User: What chemical problem does a binder face on the DUF2267 domain-containing protein from Chryseolinea?

The target sequence is: MQNTSAQEEQAVKFFREIKNDLGANSTQKIVKLVRAVLSQLRKSLSHDQASLFIKKMPSIFQLLFVTNWRYEEKANTIEHLDELVESLYHQDKQSSGALFSSEVDALNSVIVVLRKLDKFFGIIGLNVLHYPLTQELKQAAVEDAA

The starting minibinder is: MTEEEVKALLAKVERTYQKLIALYDQGLEGSPAYREAFQSFLDQADELYDPRVKAFVDLVDNN

Modelled complex:
Amino acid sequence: MQNTSAQEEQAVKFFREIKNDLGANSTQKIVKLVRAVLSQLRKSLSHDQASLFIKKMPSIFQLLFVTNWRYEEKANTIEHLDELVESLYHQDKQSSGALFSSEVDALNSVIVVLRKLDKFFGIIGLNVLHYPLTQELKQAAVEDAA
Amino acid sequence: MTEEEVKALLAKVERTYQKLIALYDQGLEGSPAYREAFQSFLDQADELYDPRVKAFVDLVDNN
Repeated sequence: MQNTSAQEEQAVKFFREIKNDLGANSTQKIVKLVRAVLSQLRKSLSHDQASLFIKKMPSIFQLLFVTNWRYEEKANTIEHLDELVESLYHQDKQSSGALFSSEVDALNSVIVVLRKLDKFFGIIGLNVLHYPLTQELKQAAVEDAA
Repeated sequence: MTEEEVKALLAKVERTYQKLIALYDQGLEGSPAYREAFQSFLDQADELYDPRVKAFVDLVDNN
């Protein structure tokens, strides 16, 4: 789990790119956002798949992926992008409400995070996303180009 | 928590993570040893979260 120098730079670059892509002022907010997305991915994986998934990541991501995880955590398979976005938006509204200003903002934020995870860690090739969501993620890129 | 305590906990988390991966590579997922290592990893990670995240946020903002 110990980071190389290159892995440390990779992790910093990842968060800075998301912060820039979203026009965010707070790195803490981006950390909370990435944690929330990783937490939902965790719920759709077996413990064995999750262990293989986090093996690819710098240590900060491993930490974000596993915090508050319980071994007996109930699996919650999410197959579509809108289901993931709705779940995250609802959870935010039931807590601080600080991550997303709207459901559209939530959709955009989740797309940015998932694409960045794929760019840096190849999550599509790792089969950690269900096929409908993977296809929807690829298609959404055309719509955000405006 | 002091910087030295954080460093020791991080090293402990790393050792537990390597044990977990080794057990998985041996086909021992689902064994009592795997479950125990997994739970230990989760408990240690929860303890490390706040100080590690604070340090990382500072790193991102200052570089």

Expert: It has to cover a mostly helical surface where nonpolar patches lie among charged and polar groups, burying the former without stranding the latter. The binder's second helix makes most of the contacts, running from the target's W69 and Y71 past L63 and V66 to V12 and F15. Its first helix faces the target's D48, I54 and K55. All structures and changes in binding here come from computation, not measurement. Each step is compared with the best design so far, the reference.

User: What does L10E do?

Expert: It scores above the starting design and becomes the reference. In the binder's first helix, leucine has no steady target contact, and glutamate only grazes the target's M1. Binder R52 also loses its packing on target I60, so the contacts leave the gain unexplained.

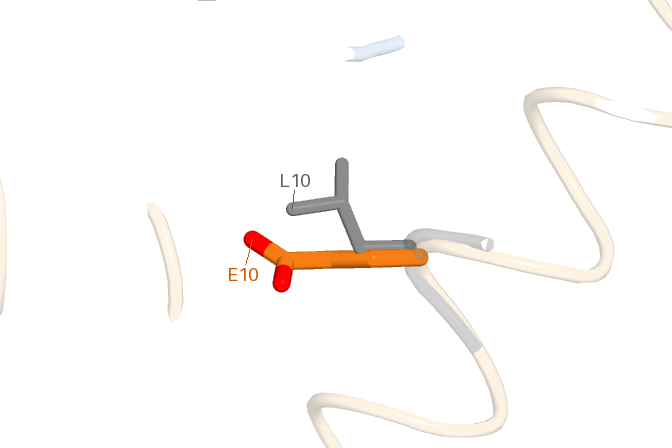
L10E, with the old side chain gray and the new one orange; target residues, blue in these close-ups, are too distant to appear. Here and below, any dashes link polar atoms that lie close in one sampled model; the text follows the consensus of the predictions, so the two can differ.

User: And A45F, in the second helix?

Expert: That scores below the reference. Alanine just brushes the target's L63, V66 and T67, while phenylalanine packs against L63 and V66. However, binder Y24 loses contact with target D48 and L52, suggesting that the added bulk shifts the binder.

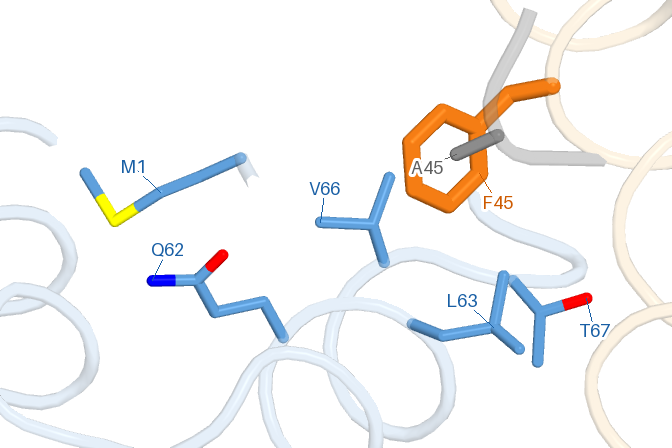
A45F beside target L63, V66 and T67.

User: What about L42R/A45F?

Expert: The pair also falls below the reference. Binder L42 rests on the target's V66, W69 and R70, whereas arginine keeps only W69. F45 reaches target M1, Q62, L63 and V66. Since A45F loses ground alone, arginine cannot be singled out for blame.

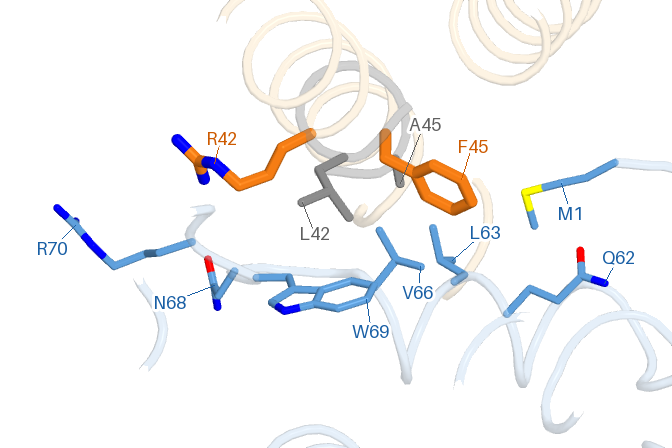
L42R/A45F with target L63, V66, W69 and R70.

User: How does Y24A/Q39E fare?

Expert: It scores level with the reference and is not kept. Alanine gives up the tyrosine's packing on target D48 and L52. In the second helix, glutamate hydrogen-bonds to the backbone of target Y71, which glutamine hardly touches. The effects may cancel, or both may be small.

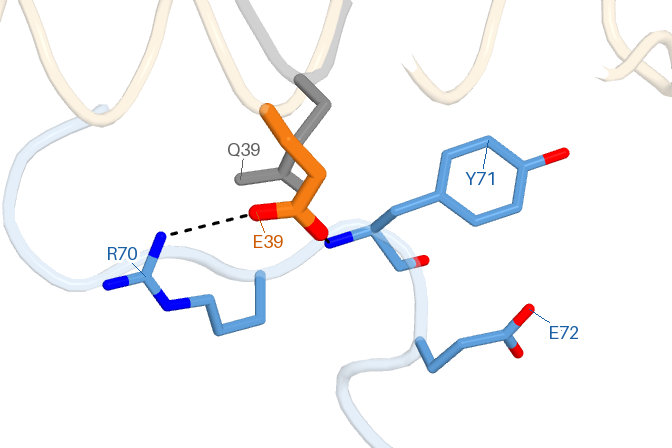
Q39E near target R70, Y71 and E72.

User: What happens with F56D?

Expert: It scores far below the reference. Late in the second helix, the phenylalanine sits against the target's A11, V12, F15 and I60. With aspartate, the binder has no reliably predicted placement. A short, charged side chain probably cannot fill that nonpolar patch or recover the cost of shedding water.

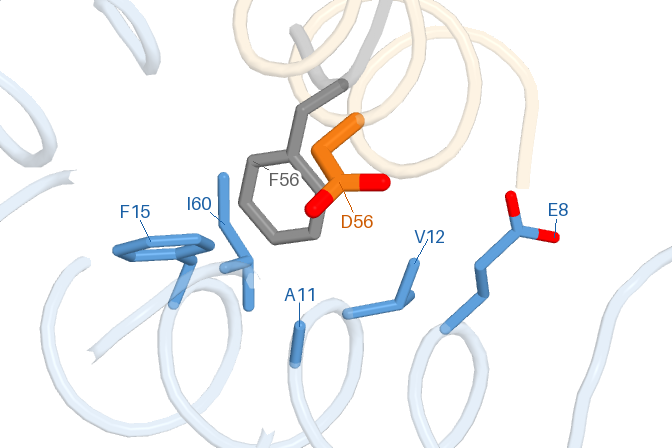
F56D among target A11, V12, F15 and I60.

User: And Y17I, in the first helix?

Expert: This scores far above the reference and is carried forward. Tyrosine only skims the target's S51, I54, K55 and Q62, and isoleucine skims I54 and Q62. The gains appear nearby: binder I21 packs on target K55, binder D25 forms a salt bridge with that lysine, and binder Y24 meets target S51. The smaller side chain may let the helix settle closer.

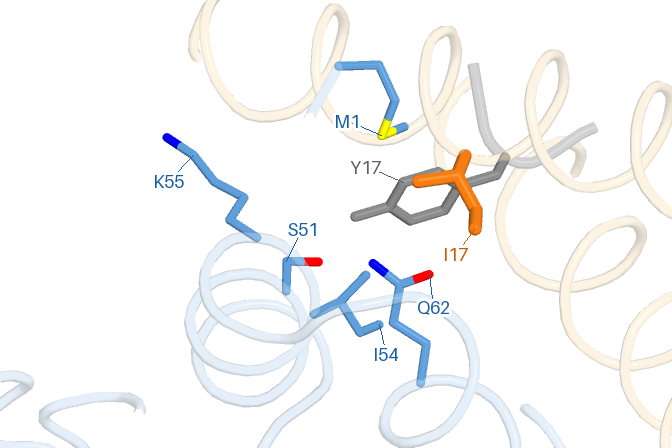
Y17I facing target S51, I54, K55 and Q62.

User: What does A45L give?

Expert: A result far below the new reference. Leucine presses on target L63 and V66, which alanine scarcely reaches, but binder I21 loses target K55 and binder Y24 loses target D48 and S51. As with phenylalanine, local packing seems to come at the first helix's expense.

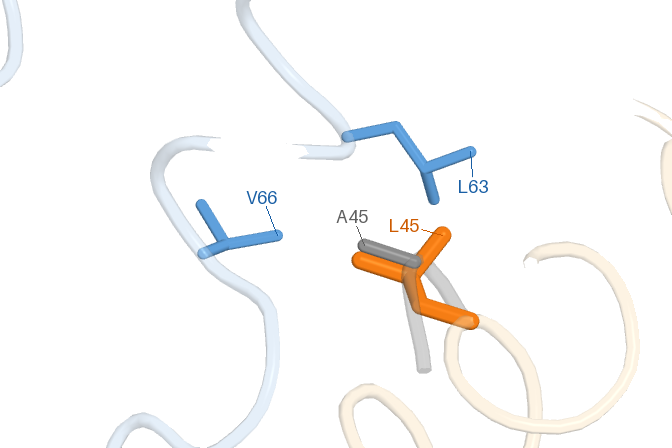
A45L against target L63 and V66.

User: How about E14I/I17F?

Expert: Together they score far below the reference. Binder E14 packs on target M1, while isoleucine only brushes M1 and S59. F17 makes fuller contact than I17, lying against target I54, K55 and Q62, yet binder Y24 loses target S51 and L52. A ring at 17 may prop the helix away, though this step cannot separate the two mutations.

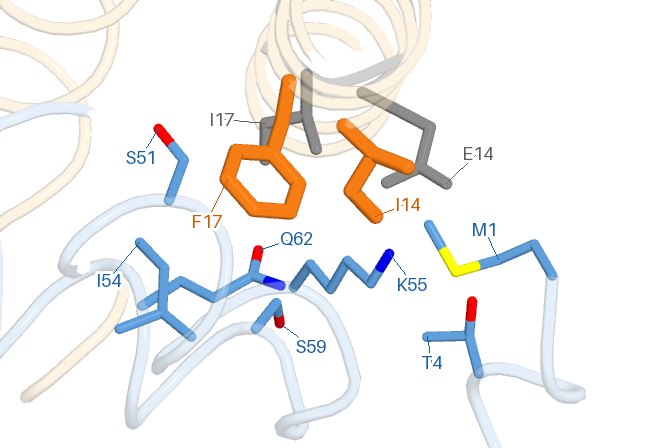
E14I/I17F near target M1, I54, K55 and Q62.

User: And L48Q?

Expert: It lands far below the reference. This second-helix leucine packs against target L63, which glutamine barely reaches, and binder R52 loses its contact with target I60. A polar amide is probably a poor replacement in a leucine-to-leucine contact.

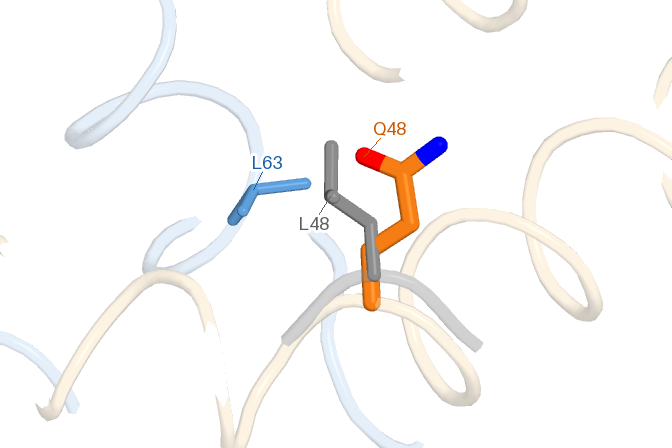
L48Q beside target L63.

User: What is the effect of I21A?

Expert: The design scores far below the reference. Isoleucine lies against target K55, while alanine makes no lasting contact. The salt bridge from binder D25 to that lysine disappears, as does binder Y24's packing on target S51 and L52. Lysine has a long nonpolar stem, and I21 may hold it in place for pairing.

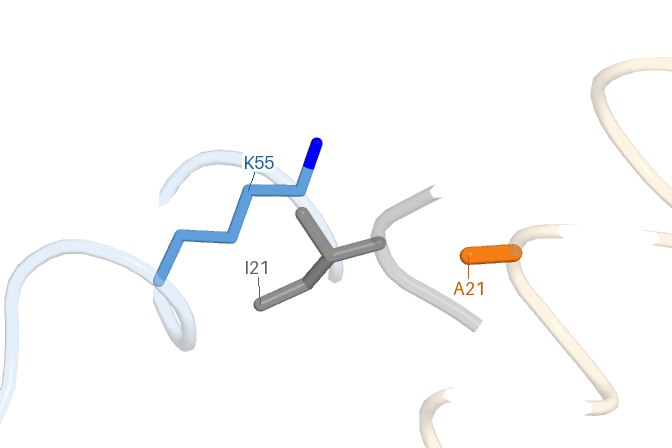
I21A next to target K55.

User: What about Y24I/F38H?

Expert: There is no clear change, so the reference stays. At binder position 24, isoleucine keeps target D48 and S51, loses L52 and K55, and adds H47. In the second helix, histidine preserves the phenylalanine's packing on target H47, W69 and Y71, adds R70 and hydrogen-bonds to the W69 backbone. A polar ring seems acceptable there, at least in this pairing.

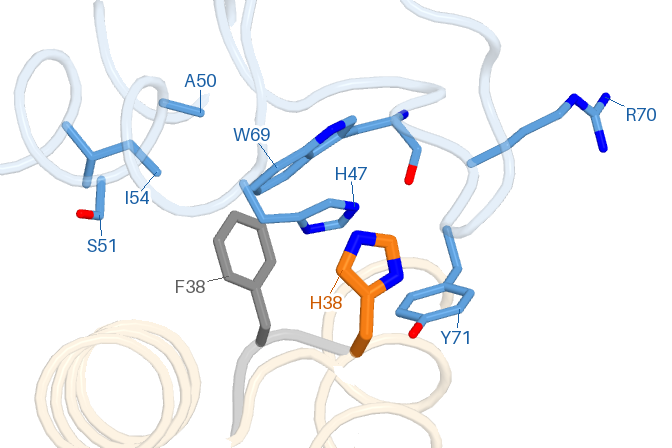
F38H among target H47, W69, R70 and Y71.

User: How does Y49W compare?

Expert: It scores below the reference. Both rings pack from the second helix onto the target's R35, L63, L64 and T67, but only tyrosine hydrogen-bonds to that arginine. Losing the hydroxyl is the likely cost.

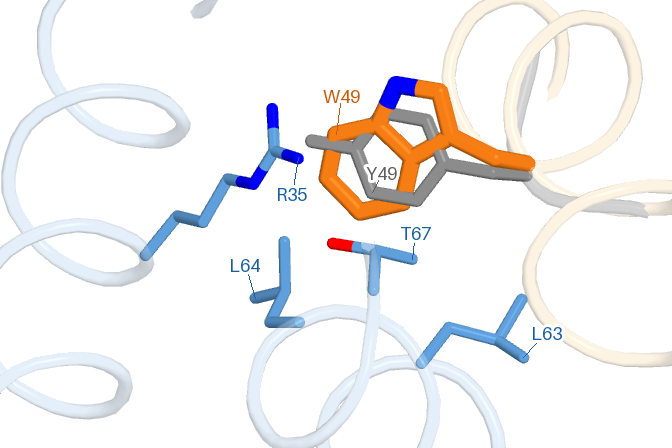
Y49W with target R35, L63, L64 and T67.

User: And Q18Y?

Expert: This too comes in below the reference. The first-helix glutamine rests on target M1, which tyrosine only grazes, while binder L42 gains contact with target R70. The looser contact may matter, but it is thin evidence for a cause.

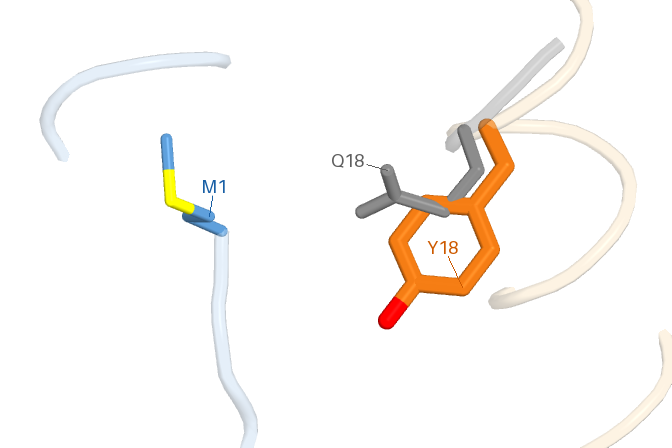
Q18Y near target M1.

User: What does F38A/F41H do?

Expert: It scores far below the reference. Alanine abandons the target's H47, W69 and Y71. Histidine at 41 keeps target V66 but loses I54, and the salt bridge between binder D25 and target K55 also goes. Reduced nonpolar burial is a plausible cause, though neither mutation is tested alone.

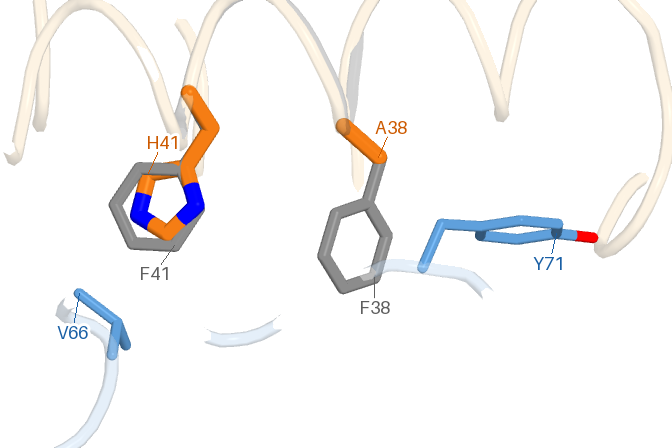
F38A/F41H near target V66 and Y71, with the old binder laid onto the new pose.

User: And S31D/D43S?

Expert: This pair scores above the reference and replaces it. Neither position, 31 in the binder's loop or 43 in its second helix, touches the target steadily before or after. Binder Q39 gains packing on target Y71. The benefit may be indirect, and the contacts do not show which mutation supplies it.

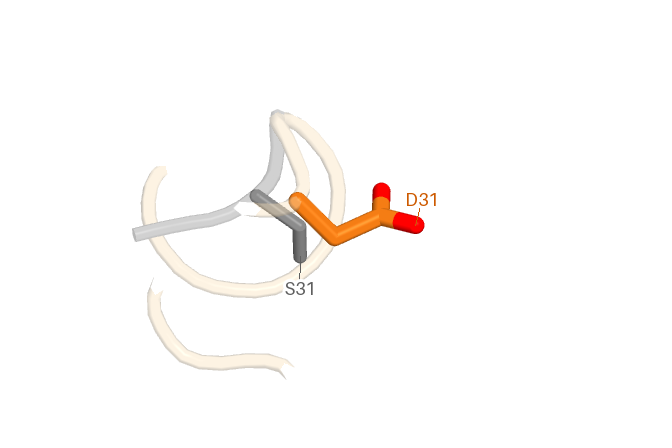
S31D, with no target residue near enough to draw.

User: What does A45L do on this background?

Expert: Again it scores far below the reference. Leucine turns alanine's light touch on target L63 and V66 into packing, while binder Y24, D25 and Y34 lose their respective contacts with target S51, K55 and the H47 backbone. The repeat supports the inference that this position has little room.

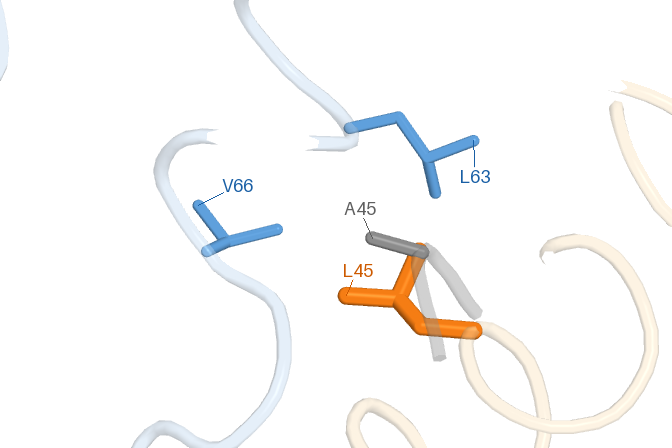
A45L with target L63 and V66.

User: How about Y24F/D31S?

Expert: It scores about even with the reference and is set aside. Phenylalanine packs on target D48, S51 and L52 just as tyrosine does, and binder position 31 still has no steady contact. Neither the hydroxyl nor the aspartate looks essential, unless their effects offset each other.

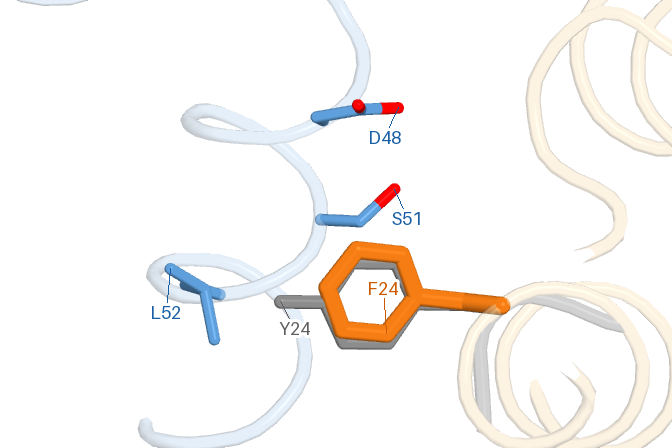
Y24F against target D48, S51 and L52.

User: And L59E?

Expert: The design scores level with the reference, which stays. Near the end of the second helix, glutamate retains the leucine's packing on target E8 and V12, although it brings a like charge close to E8. Binder F56 gains contact with that target glutamate as well. Water may soften the repulsion at this edge of the interface.

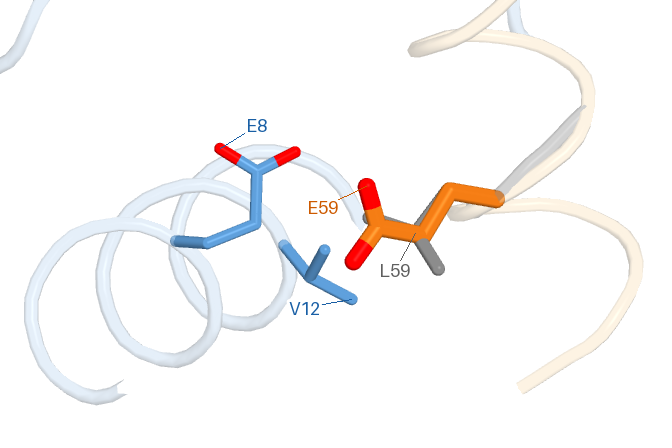
L59E beside target E8 and V12.

User: Which design is best overall?

Expert: The one carrying L10E/Y17I/S31D/D43S, which scores far above the start and has a confidently predicted interface.

Its sequence is: MTEEEVKALEAKVERTIQKLIALYDQGLEGDPAYREAFQSFLSQADELYDPRVKAFVDLVDNN

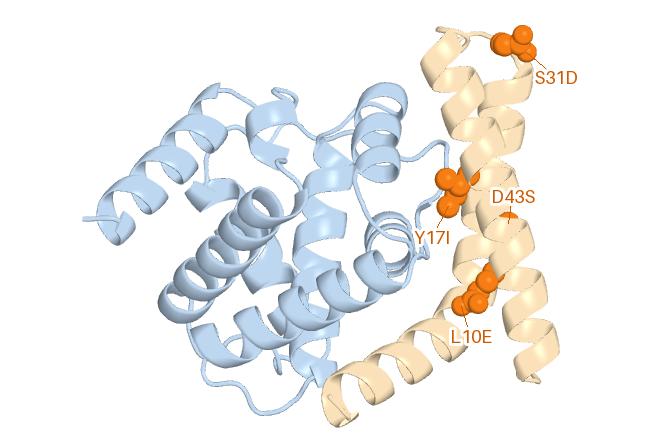
The final complex, with the target pale blue, the binder pale orange and the side chains that differ from the start as orange spheres.

User: So what does this target want from a binder?

Expert: The predictions favor a second helix that covers the nonpolar patches, with binder F56 on target A11, V12, F15 and I60, and binder L48 on target L63. Tyrosine suits binder position 49, where it both packs and hydrogen-bonds to target R35. Rings at binder 38 and 41 cover the target's H47, W69 and Y71 and its I54 and V66, respectively, though the evidence for them comes from paired mutations.

On the first helix, they favor isoleucine over tyrosine at 17, and I21 alongside D25 to engage the stem and charge of target K55. Binder positions 24 and 59 appear more forgiving.

The changes to avoid are bulk at binder 45, polar replacements at 48 or 56, trimming 21 to alanine, tryptophan at 49 and tyrosine at 18. Extra packing at one position is not expected to strengthen binding if it pulls the other helix off its contacts.